Scientist: The target is an OmpH family outer membrane protein from Flavivirga: MNLQKTILSLLFFIIASSVTFAQQDVDSQINDLIKKDNVMLTENDKSLKLTEEQTLKLKEAYKKLVLFENDLPRSKKKKKEAYREAMTPILSETMAYKRSLLTSKQLAAYNAYDAR

The starting nanobody, numbered sequentially, is: QVQLVESGGGSVQAGGSLRLSCAASGRLFSGVTYAWFRQAPGKERENVAVIFPILRSTYYAESVKGRFTISRDNAKNTVYLQMNSLKPEDTAVYYCAAFRDAAGGRSVGGVYSYWGQGTQVTVSS

Computed backbone of the complex, before any changes:
Amino acid sequence: MNLQKTILSLLFFIIASSVTFAQQDVDSQINDLIKKDNVMLTENDKSLKLTEEQTLKLKEAYKKLVLFENDLPRSKKKKKEAYREAMTPILSETMAYKRSLLTSKQLAAYNAYDAR
Amino acid sequence: QVQLVESGGGSVQAGGSLRLSCAASGRLFSGVTYAWFRQAPGKERENVAVIFPILRSTYYAESVKGRFTISRDNAKNTVYLQMNSLKPEDTAVYYCAAFRDAAGGRSVGGVYSYWGQGTQVTVSS
């Protein structure tokens, strides 16, 4: 049952990397997250790429995630424990929503990538 | 103390529609996930639909996509399940649930899980 911790750590890493590099615009951060998802999904089967419909829905969720993180008080962004506590609810929702959009084959590919 | 009370169940012929309501009373934490579950005779309880609080996105089981719609009326503190094009296979007791974590009823052992007593839906041929 460490999959959720691994997924949350990966999302935190992606978001934190974006913040530390010249404060990328919102669209660039969303596109990086989608790109990472497609890397995970297509490692072993290129046909498992997100569909256009899945991409649109997931971009809407990622926009809310990115804007939420941008609006956090600086004091919460600078303390690792405070940041984790503040971000965990929306990260958990985002992961649950993403999983609900995936087909069984896509979900299996995603899970296999995280097990590495 | 939180209470969830379902209503709107009943009997309907195949192809018909029903709207279930789940009135939440008492004090709920901001940001709780609401879900509908159902349990048919001899089957395990299954998730039907979820409405996420922060993202305001929805999830539907494959068997009900395009026929069922979950929604929430914040002013009335009520969650709805609109069920259209009902089939005999939809016959079950329907439960409303509220969960603190984002996984809803997909996680075992949620600390703040609240369940209604259920409402019967019967779809005849």

Colleague: Every structure and binding outcome here is computed, not measured.

Scientist: In the first trial, is predicted binding enhanced by L55I/A102G?

Colleague: Yes, enhanced. The start has no reliable pose, but now I55 in binder CDR2 rests against target I90, E93 and Y97, with backbone hydrogen bonds to K64 and E93. G102 in CDR3 only grazes target S92. Either change could be responsible, and both enter the reference, the best design so far.

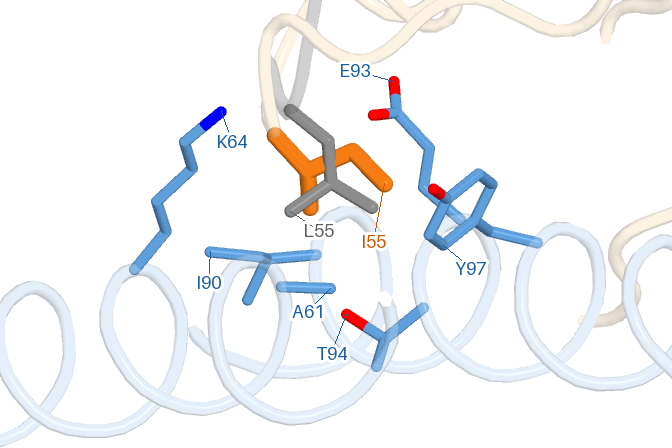
L55I, with the old side chain gray, the new one orange, and target residues including K64, I90, E93 and Y97 blue. The close-ups each come from a single predicted structure, whose polar contacts are dashed; the description keeps to bonds found in a majority of the models.

Scientist: What's the predicted effect of I55F/Y59F?

Colleague: Negative, strongly so. No dependable pose remains. Phenylalanine may be too bulky for the space I55 fills, though CDR2's Y59, which brushes target S100, also loses its hydroxyl.

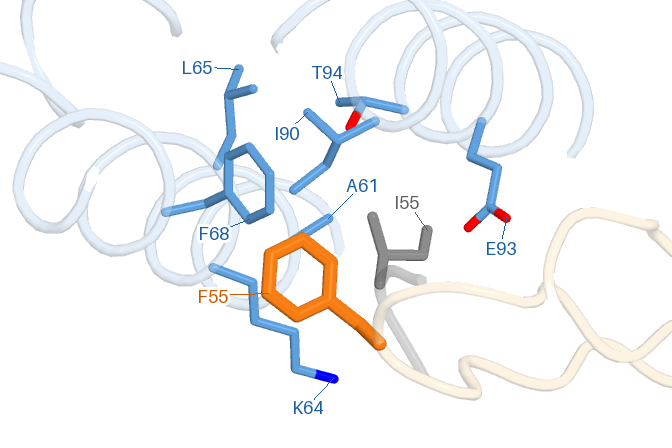
I55F overlaid on the earlier pose, near target K64, F68, I90 and E93.

Scientist: Is F52Y/I54Y neutral for modelled binding?

Colleague: No, it's very detrimental, leaving no credible pose. In the reference, CDR2's F52 lies against target E93, A96 and Y97, and I54 against P89, I90 and E93. An added hydroxyl at 52 or a ring at 54 might disturb that fit.

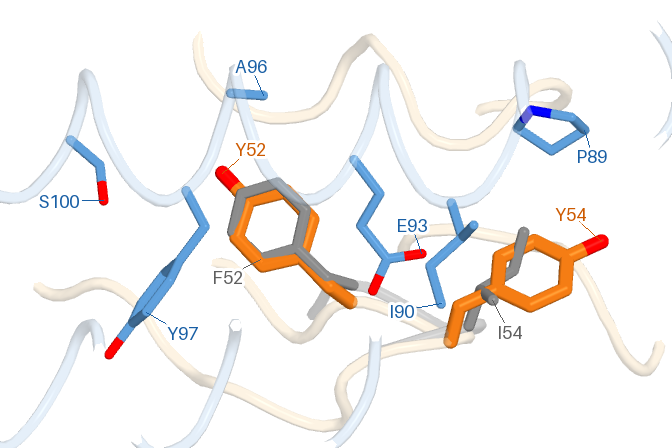
F52Y/I54Y beside target P89, I90, E93, A96 and Y97.

Scientist: Should T33H/I54R bind less or more avidly than the reference?

Colleague: About equally, by prediction, so the reference stays. R54 keeps isoleucine's contacts, plausibly through its hydrocarbon stem. In CDR1, H33 skims target E93 as threonine does, plus A96. The pose shifts, bringing binder I55 against target A61 and K64, and binder R56 against K64.

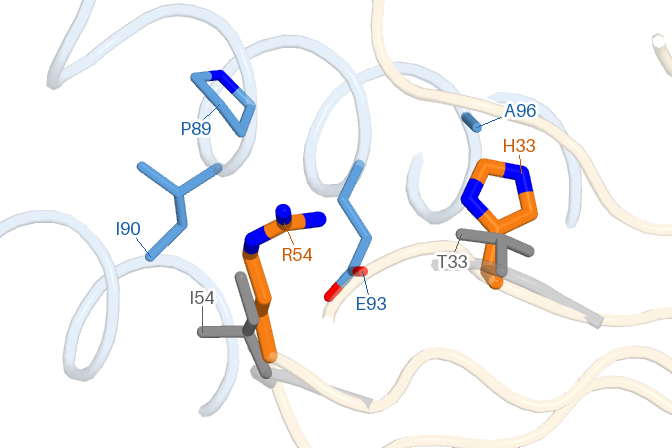
T33H/I54R near target P89, I90, E93 and A96, with the old binder overlaid on the new pose.

Scientist: Does T33S/I55Y enhance predicted binding?

Colleague: No, it's greatly diminished, with no reliable pose. Binder T33 has little contact to lose, so suspicion falls on another aromatic ring replacing the well-packed I55, though that change isn't isolated.

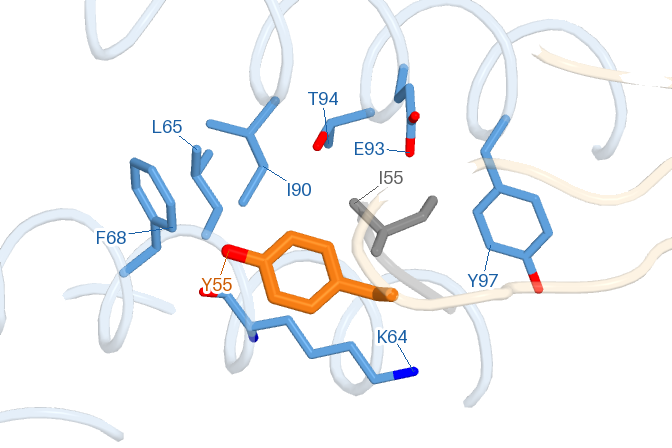
I55Y overlaid on the earlier pose, near target K64, I90, E93 and Y97.

Scientist: What effect is computed for D101S/R106I?

Colleague: Positive. These CDR3 positions go from grazing target S92 and A96 to real engagement. S101 packs against and hydrogen-bonds to target E93, while I106 meets target M1, L3, T6, M95 and R99. Removing like charges near E93 and R99 may help, as may burying isoleucine. Both are kept.

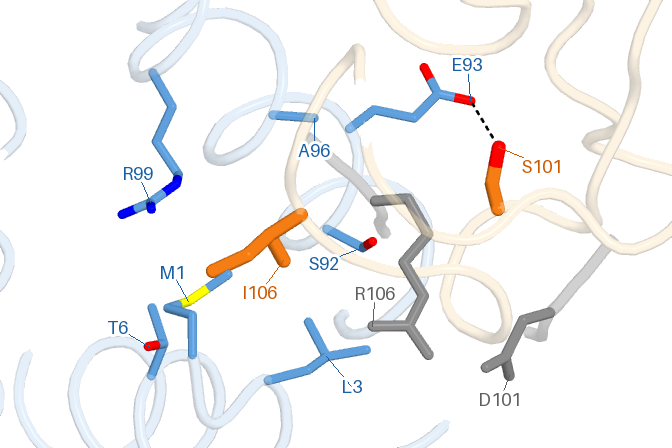
D101S/R106I near target M1, L3, E93 and R99, with the old binder overlaid on the new pose.

Scientist: Is S57L a neutral change in the predictions?

Colleague: No, it's beneficial, and joins the reference. This CDR2 serine packs only against target Y97, whereas leucine also reaches E60, A61 and K64. Covering the hydrocarbon parts of those side chains probably outweighs binder I106 losing target L3.

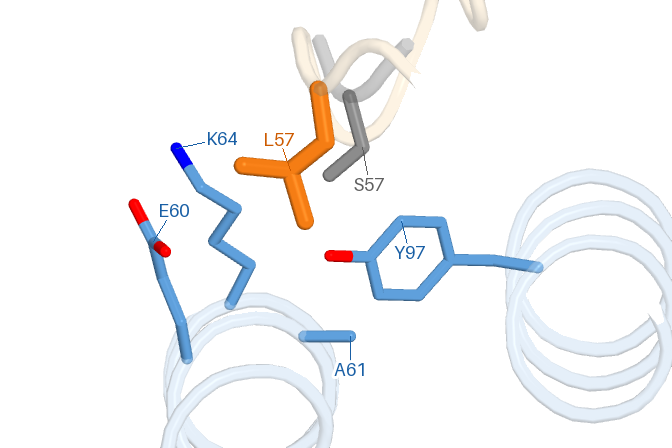
S57L beside target E60, A61, K64 and Y97.

Scientist: Is I55R/G104L expected to bind less or more avidly?

Colleague: Far less avidly, with no trustworthy pose. Arginine puts a charge where I55 nestles against target I90 and Y97. CDR3's G104 only brushes target Q4, but its flexibility could matter too.

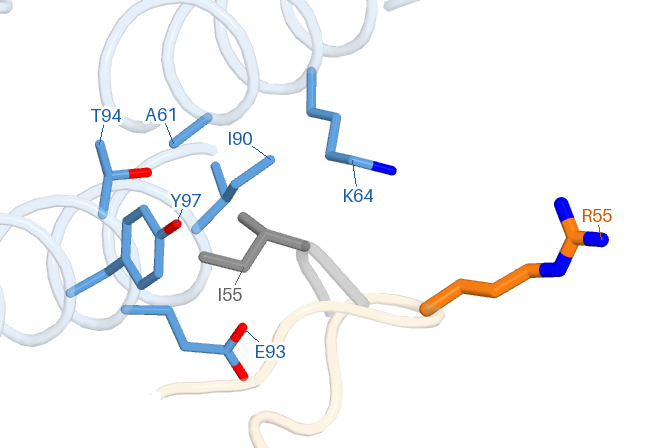
I55R overlaid on the earlier pose, near target K64, I90, E93 and Y97.

Scientist: Is modelled binding enhanced by F52L/G104P?

Colleague: No, sharply diminished, and the pose becomes uncertain. Leucine may not replace the ring's broad contact with target E93, A96 and Y97, or proline may overconstrain CDR3.

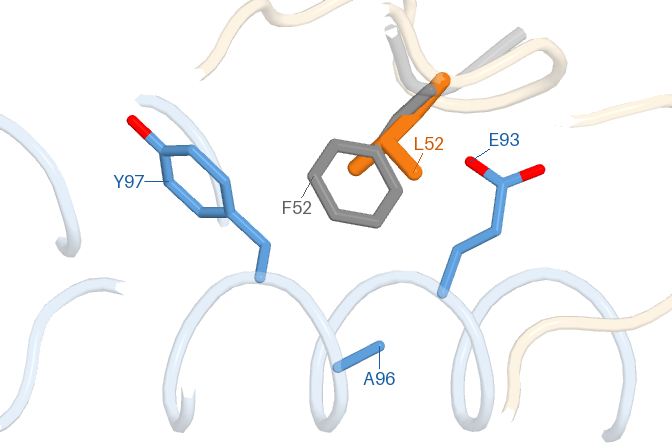
F52L beside target E93, A96 and Y97.

Scientist: What's the predicted effect of I55R/G104N?

Colleague: Heavily negative, again without a reliable pose. Swapping leucine for polar asparagine at binder 104 rescues nothing, but both variants gain R55 and lose glycine, so the cause stays open.

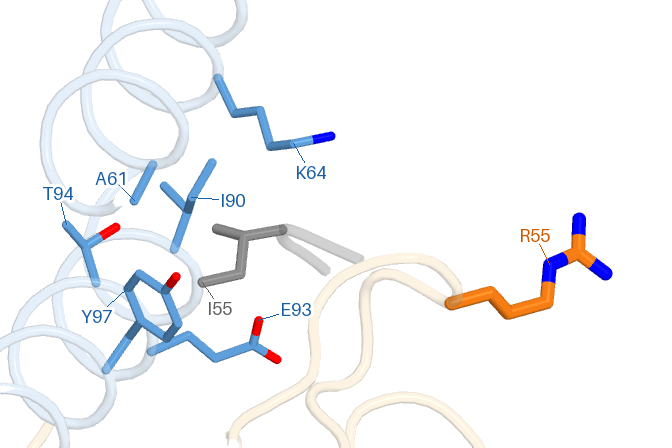
I55R overlaid on the earlier pose, among target A61, K64, I90 and Y97.

Scientist: Is L57M/G102A neutral for computed binding?

Colleague: Yes, roughly neutral, so neither is kept. M57 retains target E60 and Y97 but loses A61 and K64. Meanwhile, binder A102 and R56 gain backbone hydrogen bonds to target S92 and K64, respectively, which may compensate.

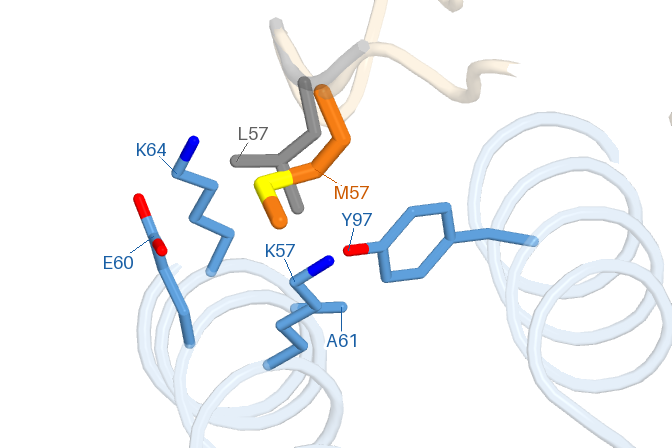
L57M beside target E60, A61, K64 and Y97.

Scientist: Should L28T/P53A bind less or more avidly?

Colleague: More avidly, by prediction, and both carry forward. CDR1 position 28 has no steady contact either way. In CDR2, proline's packing on target E93 gives way to a backbone hydrogen bond, plausibly because alanine has the amide hydrogen proline lacks. Binder T33 also gains a hydrogen bond to E93, and I106 gains packing on target L3 and T6. The credit can't be divided.

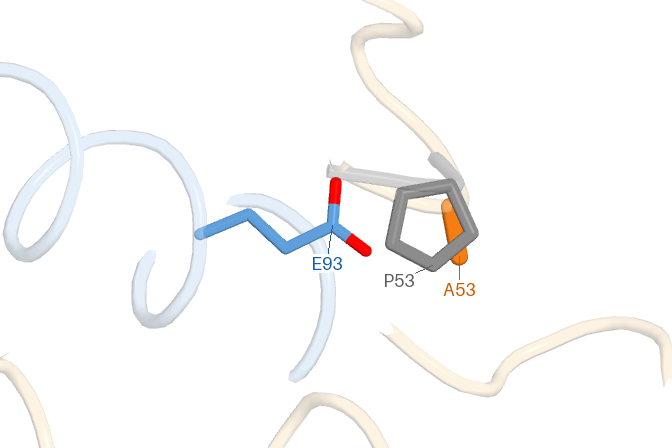
P53A beside target E93.

Scientist: Does G105N/I106V enhance predicted binding?

Colleague: No, it's diminished. Neither new CDR3 residue holds a steady contact, so I106's packing, including against target M95 and R99, disappears. Binder T33 and S101 also lose their hydrogen bonds to target E93. Valine may be too short, or losing glycine may reshape the loop.

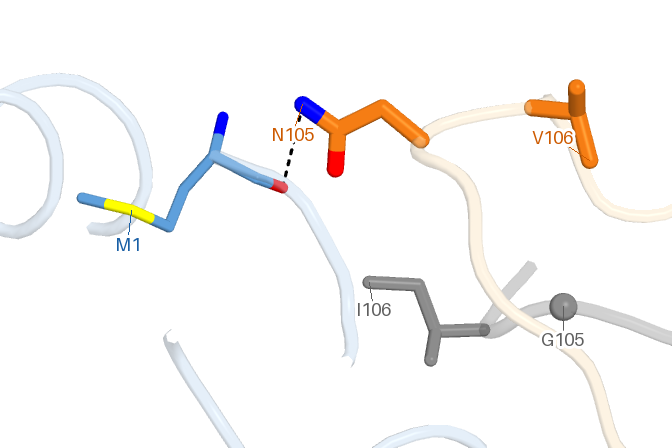
G105N/I106V near target M1, with the old binder overlaid on the new pose.

Scientist: What's the modelled effect of I54K/G102L?

Colleague: Negative. K54 preserves isoleucine's contacts, much as arginine does. L102 now presses on target S92 and E93, while binder S101 loses its hold on E93 and I106 loses target L3. Leucine may crowd its neighbour, though lysine could contribute.

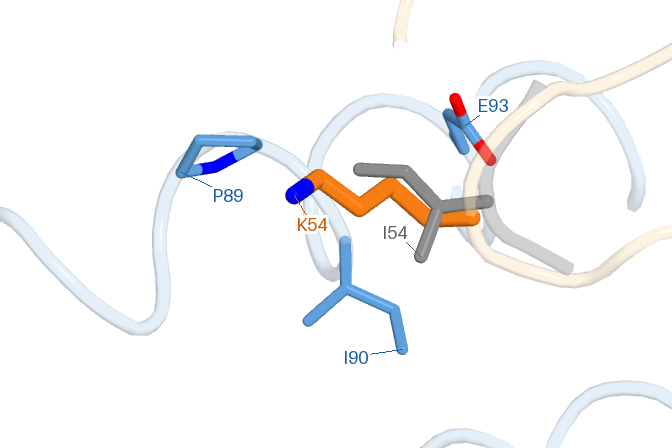
I54K beside target P89, I90 and E93.

Scientist: Is I55R alone neutral in the predictions?

Colleague: No, it's severely detrimental, leaving no dependable pose. Isoleucine packs against target K64, I90, E93 and Y97, a site that apparently can't accommodate a long, charged side chain. This could account for both earlier I55R outcomes without involving binder G104.

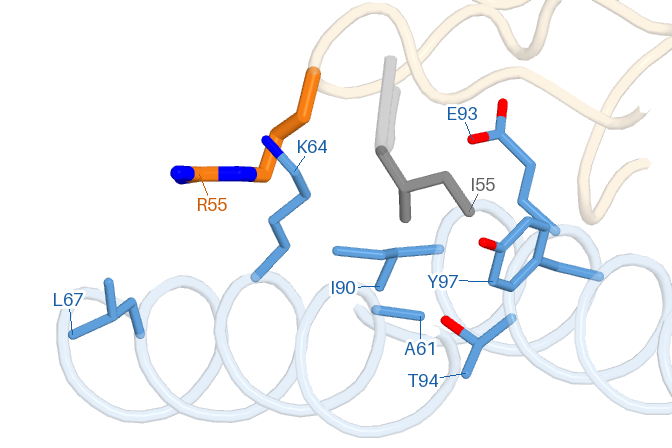
I55R overlaid on the earlier pose, near target K64, I90, E93 and Y97.

Scientist: Is T33V expected to bind less or more avidly?

Colleague: More avidly, and it enters the reference. Valine trades threonine's hydrogen bond to target E93 for packing against it, although binder I106 loses target L3. With other partners already bonding E93, a similarly shaped nonpolar side chain may fit better.

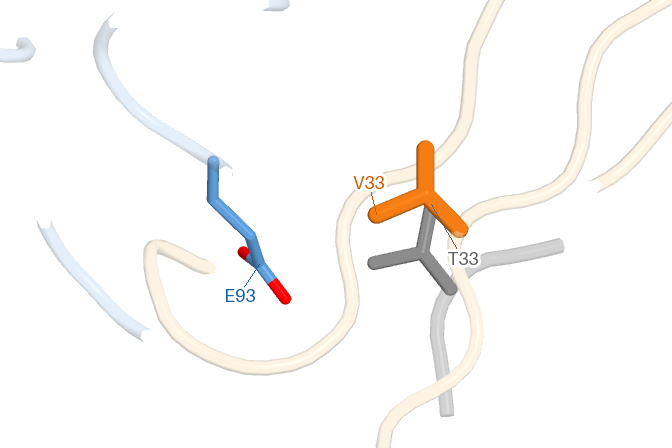
T33V beside target E93.

Scientist: Is computed binding enhanced by G109P?

Colleague: No, greatly diminished. This CDR3 glycine's backbone hydrogen bond to target R99 vanishes and the pose shifts. Binder V33 and I55 lose packing on target E93, and Y59 on S100. New contacts, binder S30 with target P89 and I106 with S100, don't make up for it. Proline probably can't adopt the backbone arrangement needed.

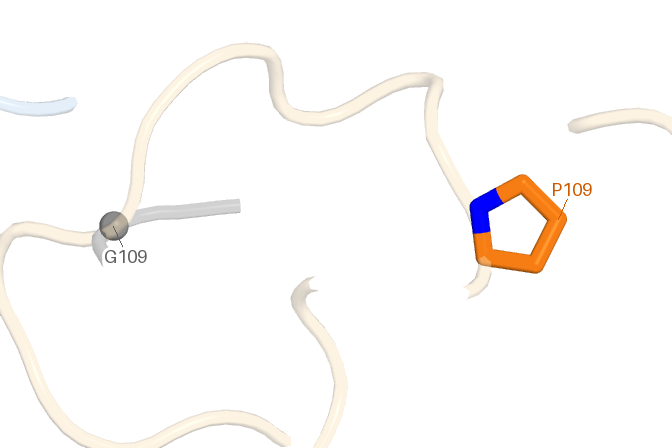
G109P, with the old binder overlaid on the new pose and no target residue close enough to draw.

Scientist: What's the predicted effect of I54P/G110S?

Colleague: Strongly negative, with no credible pose. Proline could break position 54's backbone hydrogen bond to target E93, which both arginine and lysine preserve. CDR3's G110 only skims target A96, but replacing it might strain the loop.

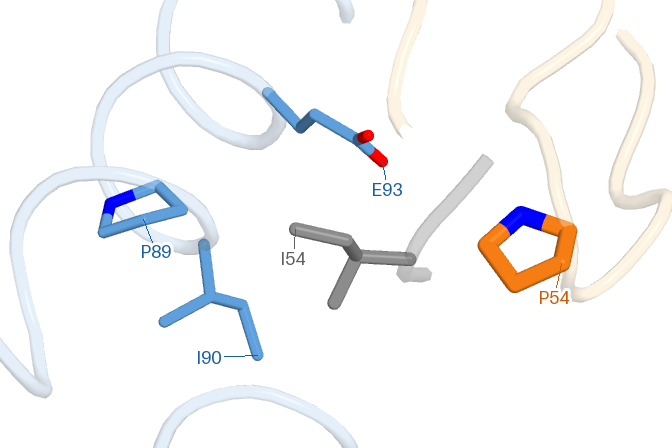
I54P overlaid on the earlier pose, near target P89, I90 and E93.

Scientist: Which design is best overall?

Colleague: The one carrying L28T/T33V/P53A/L55I/S57L/D101S/A102G/R106I, with a confidently modelled interface and far better predicted binding than the start: QVQLVESGGGSVQAGGSLRLSCAASGRTFSGVVYAWFRQAPGKERENVAVIFAIIRLTYYAESVKGRFTISRDNAKNTVYLQMNSLKPEDTAVYYCAAFRSGAGGISVGGVYSYWGQGTQVTVSS

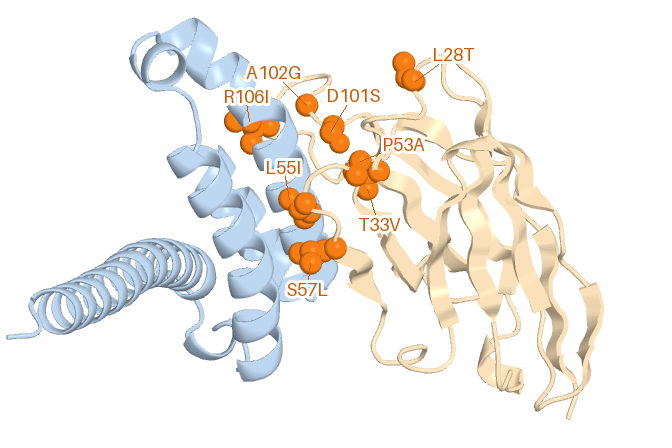
The final complex, with target pale blue, binder pale orange and side chains differing from the start as orange spheres.

Scientist: What does this target want from a binder?

Colleague: The predictions favor surrounding target E93, on a helical surface, with backbone hydrogen bonds from binder A53, I54 and I55, a hydrogen bond from small, uncharged S101, and packing from V33. They favor nonpolar CDR2 side chains: aromatic F52 against target A96 and Y97, isoleucine at 55 against I90 and Y97, and leucine at 57 reaching E60, A61 and K64. Position 54 seems more accommodating, since arginine and lysine keep its contacts.

In CDR3, they favor hydrophobic I106, which ends up against target T88, L91 and M95, a small residue at 102, and glycine at 109 bonding to target R99. Binder F99 adds packing on target A96, and framework K65 forms a salt bridge with target E53.

The clearest things to avoid are arginine at binder 55 and proline at 109. Aromatics at 55, replacing F52, proline at 54, leucine at 102 and valine at 106 also look unfavorable, though each appears only alongside another change.